The target is methylated-DNA--protein-cysteine methyltransferase from Mixia osmundae.

Target sequence: MAPDRPTRVHYMPVMLPSSAQSEKLSLPNYPRTPAMRSAYRLTAFQWRVYDLLHSQIIPAGRVTSYESLARRLSSSPRAVGGALRRNPFAPVVPCHRVVKASGQLGGYMGQSSSRSSSSQGDQKRLQKKIELLAEEGVLFDGKGMLRDPSQLI

Starting binder sequence: SAREEFLRDVDSLIRRARGRNPRLEAALRELRRRIRESPEDALDILLDARQAAAEIWAAESSRMSKEMKKAIDDVHELIDDYQDEVEENQ

Co-folded model of the target and the binder:
Amino acid sequence: MAPDRPTRVHYMPVMLPSSAQSEKLSLPNYPRTPAMRSAYRLTAFQWRVYDLLHSQIIPAGRVTSYESLARRLSSSPRAVGGALRRNPFAPVVPCHRVVKASGQLGGYMGQSSSRSSSSQGDQKRLQKKIELLAEEGVLFDGKGMLRDPSQLI
Amino acid sequence: SAREEFLRDVDSLIRRARGRNPRLEAALRELRRRIRESPEDALDILLDARQAAAEIWAAESSRMSKEMKKAIDDVHELIDDYQDEVEENQ
Repeated sequence: MAPDRPTRVHYMPVMLPSSAQSEKLSLPNYPRTPAMRSAYRLTAFQWRVYDLLHSQIIPAGRVTSYESLARRLSSSPRAVGGALRRNPFAPVVPCHRVVKASGQLGGYMGQSSSRSSSSQGDQKRLQKKIELLAEEGVLFDGKGMLRDPSQLI
Repeated sequence: SAREEFLRDVDSLIRRARGRNPRLEAALRELRRRIRESPEDALDILLDARQAAAEIWAAESSRMSKEMKKAIDDVHELIDDYQDEVEENQ
């Protein structure tokens, strides 16, 4: 009954029950204490980014922008993007829900959609972002633009 | 080498900060010094530099020129790129 995979903890009522988790394993829990966090090489700023996203301020079915997060965090969009790129808690910290203010998909795990991101690993990370968002009802057209602009908050 | 390239890019950023943002200049000089002296600690040094850049932005961005905002963005990009190089060569 209690799989040890951390499901979408903040999402749990939708998924949880539990019948929906017929076979799963717990995912790593999100570390909350200084003792737990000492195992990670992350800055205080990176923890602020992950805490904010972990709080479900952007729920499944919605996305936000790097610019909007940066404003909330008194930071730059580049610094936010770097923190998302290095997120070791995906998808429990839902960095896949962050896109460009234009509605353009952007990268996943810090991957840029620029032409310099042509590696096989970059394509696999971007495809995973698309899949995670599609599971949440957030779809992009063939040019990588958000189909429903009202989902961008 | 990747380290020599990184240090040249840090030098360029130091020149961009000089005379305009003393806190950013100081953080970049410290980053350069630590990478030169203890390159085996690069991941910890980059962590500290990333935090310093975030703190400068948080404290000063409302009075910062576009040019200095771009410079801090370039610092973040440089740190991310070099961290990738270091992690690949562990």

Nothing here rests on binding measurements; every structure and effect is predicted.

With R to L at position 50 and Q to E at position 51, the binder is expected to bind far less tightly. In the parent, the starting design, R50 of helix 3 rests on the target's T43 and lies near its like-charged R86. The binder's Q51 hydrogen-bonds to the target's T43 and to the backbone of A44 and F45. The mutant has no reliable bound model, so removing a repulsive charge is evidently no guarantee of improvement. The parent stays.

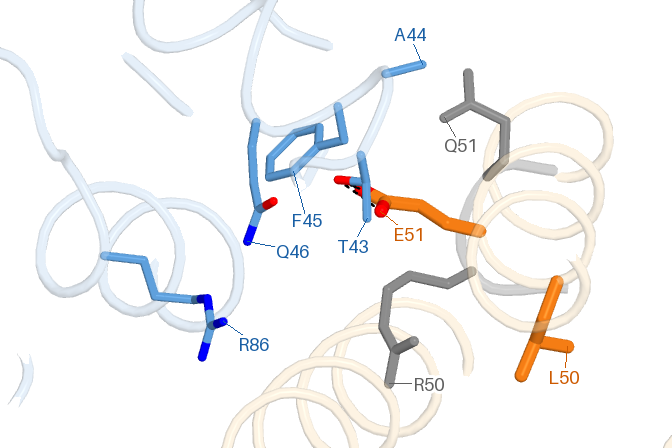
R to L at position 50 and Q to E at position 51, near target T43, A44, F45 and R86, with old side chains gray, new ones orange and target residues blue. Each close-up shows one of several predicted models, with close polar atoms joined by dashes; the description keeps to bonds found in a majority of the models.

With R to D at position 50 and Q to E at position 51, the binder is predicted to hold the target more firmly. D50 only grazes the target's T43 and Q46. E51 still lies against target T43 and A44, though its hydrogen bonding is reduced to the F45 backbone, and the binder's D80 gains a salt bridge to target R85. This mutant differs from the previous one only at position 50, where an acid probably suits the arginine-rich surroundings better than leucine does. Both swaps enter the new parent.

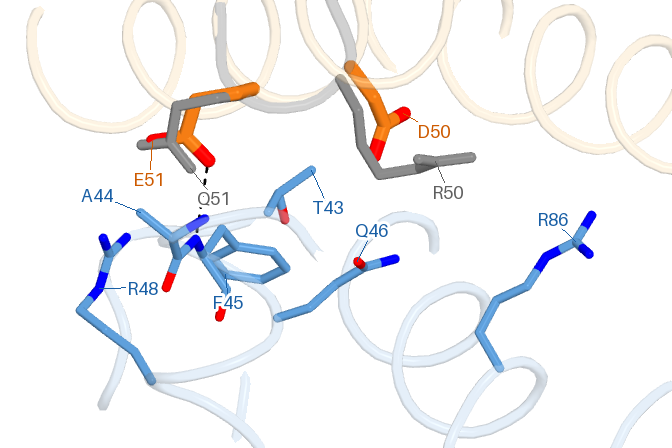
R to D at position 50 and Q to E at position 51, near target T43, A44, F45 and R86.

When you put D to M at position 44, W to Q at 57, D to E at 84 and E to G at 87 into the binder, predicted affinity falls steeply. In the parent, D44 pairs with the target's R41, D84 with R85 and R86, and E87 with R86, while W57 covers the target loop at S75 and S76. Stripping away acids and a broad aromatic ring plausibly weakens both ends of the interface, but no dependable complex emerges to apportion the loss. The swaps are dropped.

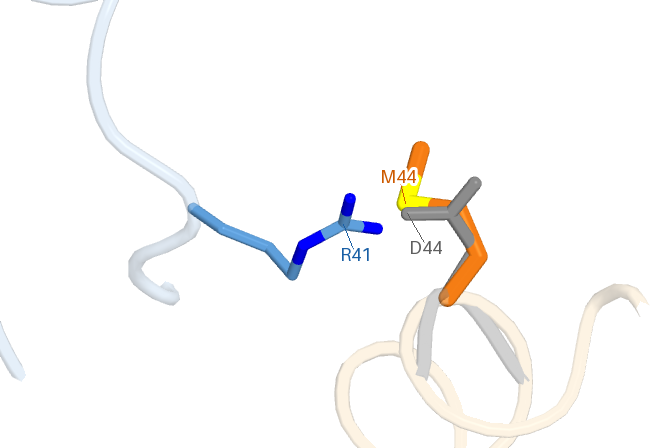
D to M at position 44 beside target R41, with the mutant laid onto the parent's pose.

With I to L at position 35 and Q to M at position 83, the binder is expected to bind more tightly. Position 35, in helix 2, has no lasting contact with the target in either form. M83, in helix 4, leans on the target's R86 as glutamine did. Methionine may fit the hydrocarbon stem of that arginine better, but the contacts do not explain the gain, and either swap could be responsible. This mutant becomes the parent.

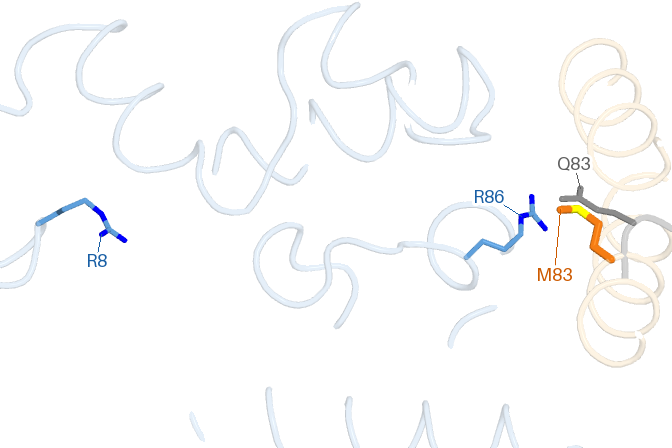
Q to M at position 83, with target R8 and R86.

With E to P at position 51, D to P at 73, D to Q at 80 and D to N at 81, the modelled binder holds the target much less firmly. The parent's E51 bonds to the target's F45 backbone, D73 to S76, and D80 to R85 and R86, while D81 just brushes R115. No trustworthy pose is found for the mutant. Proline lacks the backbone NH that a helix needs, so both binding helices may be distorted, and the amides cannot form salt bridges. The parent is kept.

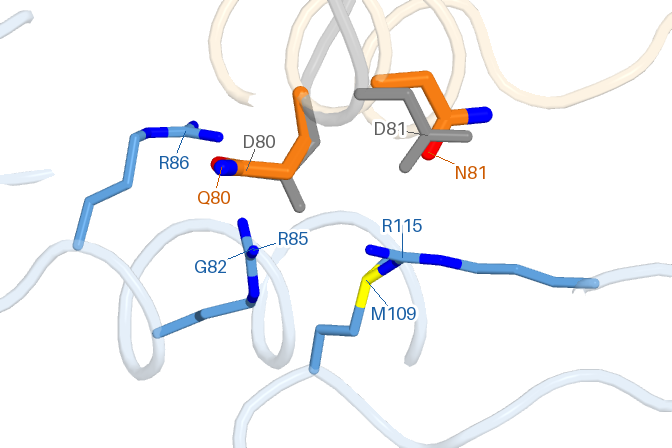
D to Q at position 80 and D to N at position 81 near target R85, R86 and R115, with the mutant laid onto the parent's pose.

When you put D to G at position 73 and E to Y at position 77 into the binder, computed affinity falls. Glycine gives up the aspartate's hydrogen bond to the target's S76 and scarcely reaches R78. Tyrosine lies against target R78 as glutamate did, and the binder shifts on the surface. The loss of negative charge beside this arginine is a likely cost, as is glycine's weak preference for a helix. Neither swap is retained.

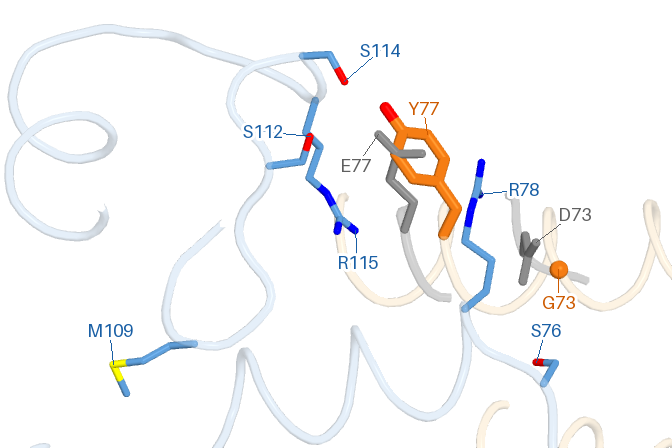
D to G at position 73 and E to Y at position 77, near target S76, R78 and R115.

With E to M at position 51 and W to Q at position 57, the binder is expected to bind far less tightly, and its placement becomes uncertain. Methionine is a poor substitute for the glutamate that accepts a hydrogen bond from the target's F45 backbone. Glutamine could in principle replace tryptophan's bond to the backbone of target S75, but offers much less surface to S75 and S76. Either change may matter, and the parent stands.

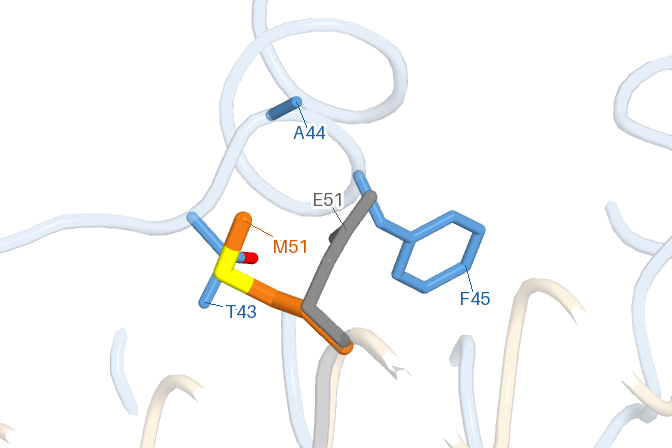
E to M at position 51 near target T43, A44 and F45, with the mutant laid onto the parent's pose.

With D to E at position 9, A to Q at 58, S to P at 62 and M to V at 68, the binder is predicted to hold the target more firmly. A58, in helix 3, hardly meets the target's S74, whereas the longer, polar Q58 reaches target R48 and hydrogen-bonds to it. The binder's D73 also gains a bond to the backbone of target R78. Positions 9, 62 and 68 make no persistent target contact before or after. Q58 is the most visible explanation, although the others could act through the fold. All four pass into the new parent.

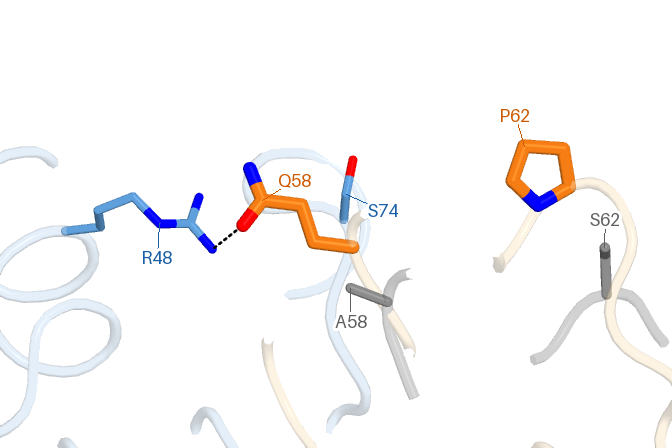
A to Q at position 58 and S to P at position 62, with target R48 and S74.

When you put L to E at position 47, E to R at 51, D to L at 80 and E to N at 87 into the binder, predicted affinity drops sharply. E47 loses leucine's packing on the target's R41 and T43, and R51 only skims target A44, without the bond to F45. L80 trades its salt bridges for packing on target Q46, G82 and R86, while N87, at a position no longer in steady contact, meets target Y11. The binder moves: its D81 now pairs with target R86, but its A54 leaves F45 and its Q58 leaves R48. The new contacts apparently cannot repay the old, and the parent remains.

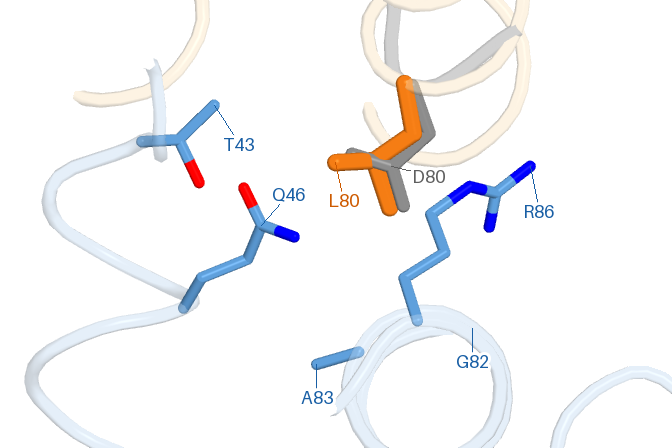
D to L at position 80 near target Q46, G82 and R86, with the parent laid onto the new pose.

With L to I at position 47 and E to F at position 87, the binder is expected to bind much less tightly. The parent's L47 sits on the target's R41 and T43, while its E87 has no stable partner. Isoleucine branches nearer the backbone and may fit differently, and phenylalanine removes a negative charge. With no credible model of the complex, the size of the loss is unexplained. Both swaps are discarded.

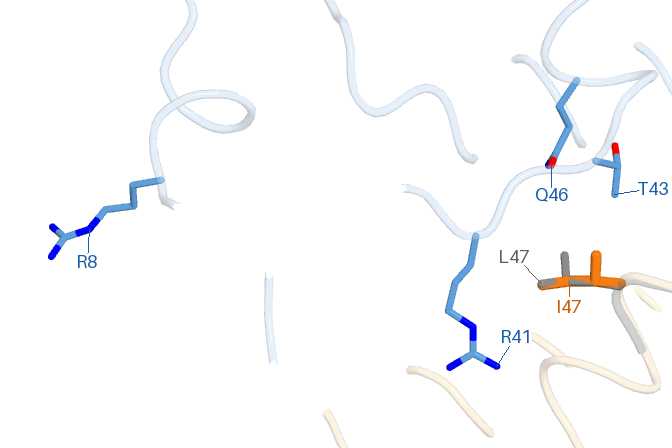
L to I at position 47, near target R41, T43 and Q46.

With L to I at position 47, E to L at 51, A to G at 54 and E to S at 77, the modelled binder holds the target far less firmly and finds no settled position. The first three swaps alter the face of helix 3 that meets target R41 through F45. Leucine's side chain cannot hydrogen-bond, and glycine removes the methyl group that touches target F45. Serine also offers target R78 less surface and no charge. These losses probably add up, and the parent is unchanged.

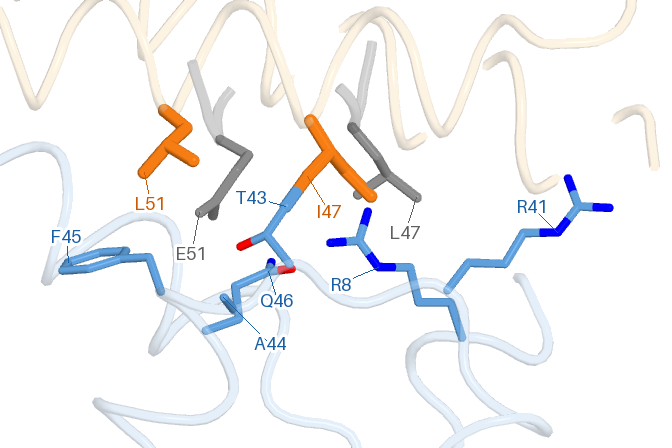
L to I at position 47 and E to L at position 51, near target R41, T43, A44 and F45.

When you put E to H at position 51 and D to G at position 73 into the binder, computed affinity falls steeply, with no reliable bound arrangement. Glycine forfeits the bonds to the target's S76 and R78 backbone. Histidine is polar, but its rigid ring may not reach the target's F45 backbone as glutamate does. The earlier G73 mutant suffers less, which hints at a cost from H51, although the two also differ elsewhere. The parent is retained.

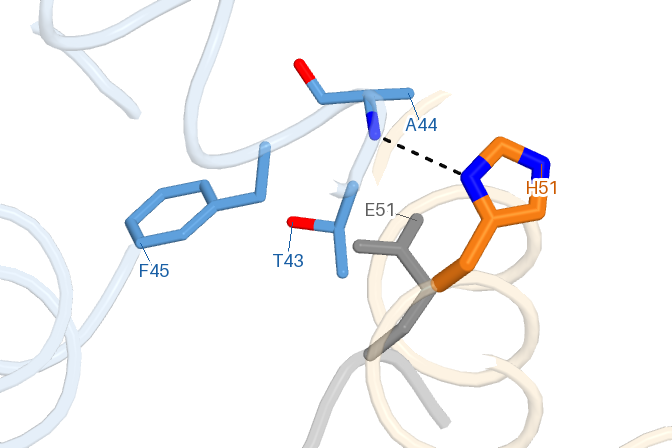
E to H at position 51, near target T43, A44 and F45.

With L to Y at position 47 and D to N at position 84, the binder is expected to bind far less tightly. Y47 still covers the target's R41 and T43, but the binder's L43 loses its contact with R41, perhaps displaced by the larger ring. N84 makes a hydrogen bond to target R86 in place of salt bridges to R85 and R86, so a similar shape does not preserve the charge pairing. The binder's K70 also comes near the like-charged target R78. Neither swap goes forward.

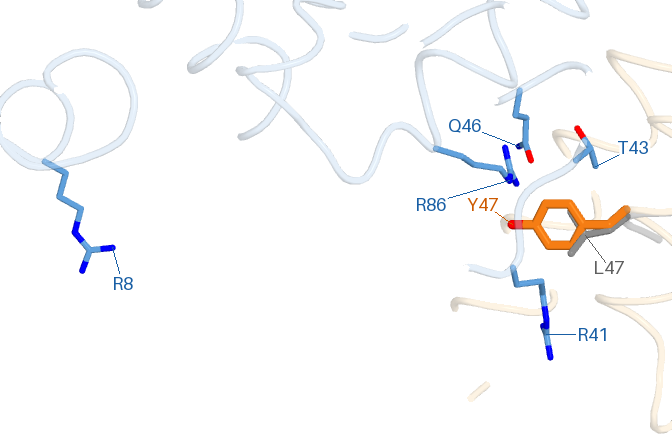
L to Y at position 47, near target R41, T43 and Q46.

With A to D at position 54, D to E at 73, D to W at 80 and E to P at 87, the binder is predicted to hold the target much less firmly. D54 gains a hydrogen bond to the target's S75, but the longer E73 loses the bonds to target S76 and R78. W80 lies on target G82 and R85 without salt bridges, and P87 stays out of contact. The binder shifts, its E51 bonding to the backbone of target A44 instead of F45 and its M83 leaving R86. Added bulk seems a poor exchange for well-placed polar groups, and the parent stays.

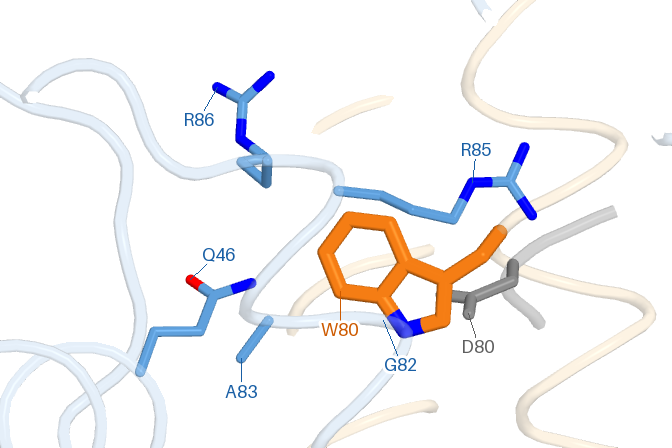
D to W at position 80, near target G82, R85 and R86.

When you put E to L at position 51 and D to E at position 80 into the binder, predicted affinity falls a long way, and no convincing complex forms. Leucine again removes the acceptor for the target's F45 backbone. E80 keeps its charge, but an extra methylene could misalign it with target R85 and R86. The two effects cannot be separated, and both swaps are dropped.

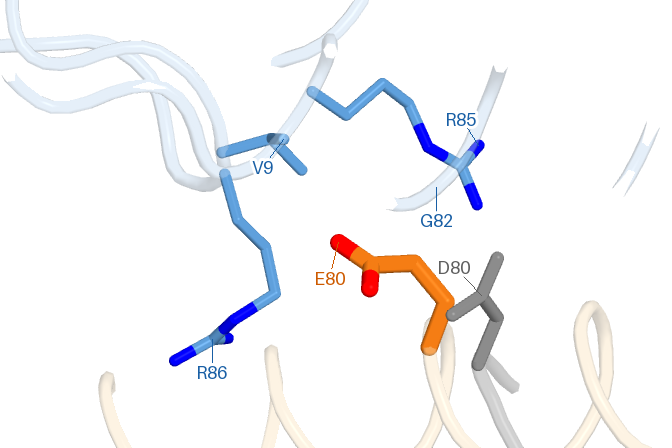
D to E at position 80, near target G82, R85 and R86.

The best design is therefore the standing parent, which carries E9, L35, D50, E51, Q58, P62, V68 and M83. It is predicted to bind far better than the starting design, with a confidently modelled interface.

Final binder sequence: SAREEFLREVDSLIRRARGRNPRLEAALRELRRRLRESPEDALDILLDADEAAAEIWQAESPRMSKEVKKAIDDVHELIDDYMDEVEENQ

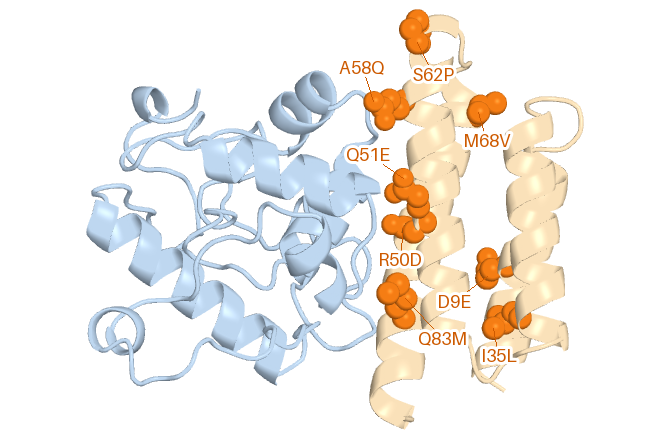
The whole final complex, with the target pale blue, the binder pale orange and side chains that differ from the start as orange spheres.

The predictions favor a binder that meets this target's arginines with acids. On helix 4, that means D80 and D84 for target R85 and R86, D81 for R115, and D73 and E77 beside R78, with the short D73 also bonding to S76. The binder's H76 adds packing on target R78 and A79, and its M83 on R86. On helix 3, they favor D44 with leucines at 43 and 47 around target R41, and an acid over leucine at 50. Position 51 suits a flexible hydrogen-bond acceptor, glutamate or the original glutamine, for the target's F45 backbone. A small A54 against target F45, a broad W57 over S74 to S76 and a polar Q58 reaching R48 complete the surface.

The predictions disfavor neutralizing or lengthening the aspartates at 73, 80 and 84, placing hydrophobic, basic or ring-shaped side chains at 51, replacing L47 or W57, and putting proline or glycine at contact positions in the helices. Because the swaps come in groups, these are patterns across mutants, and the share of any single residue remains uncertain.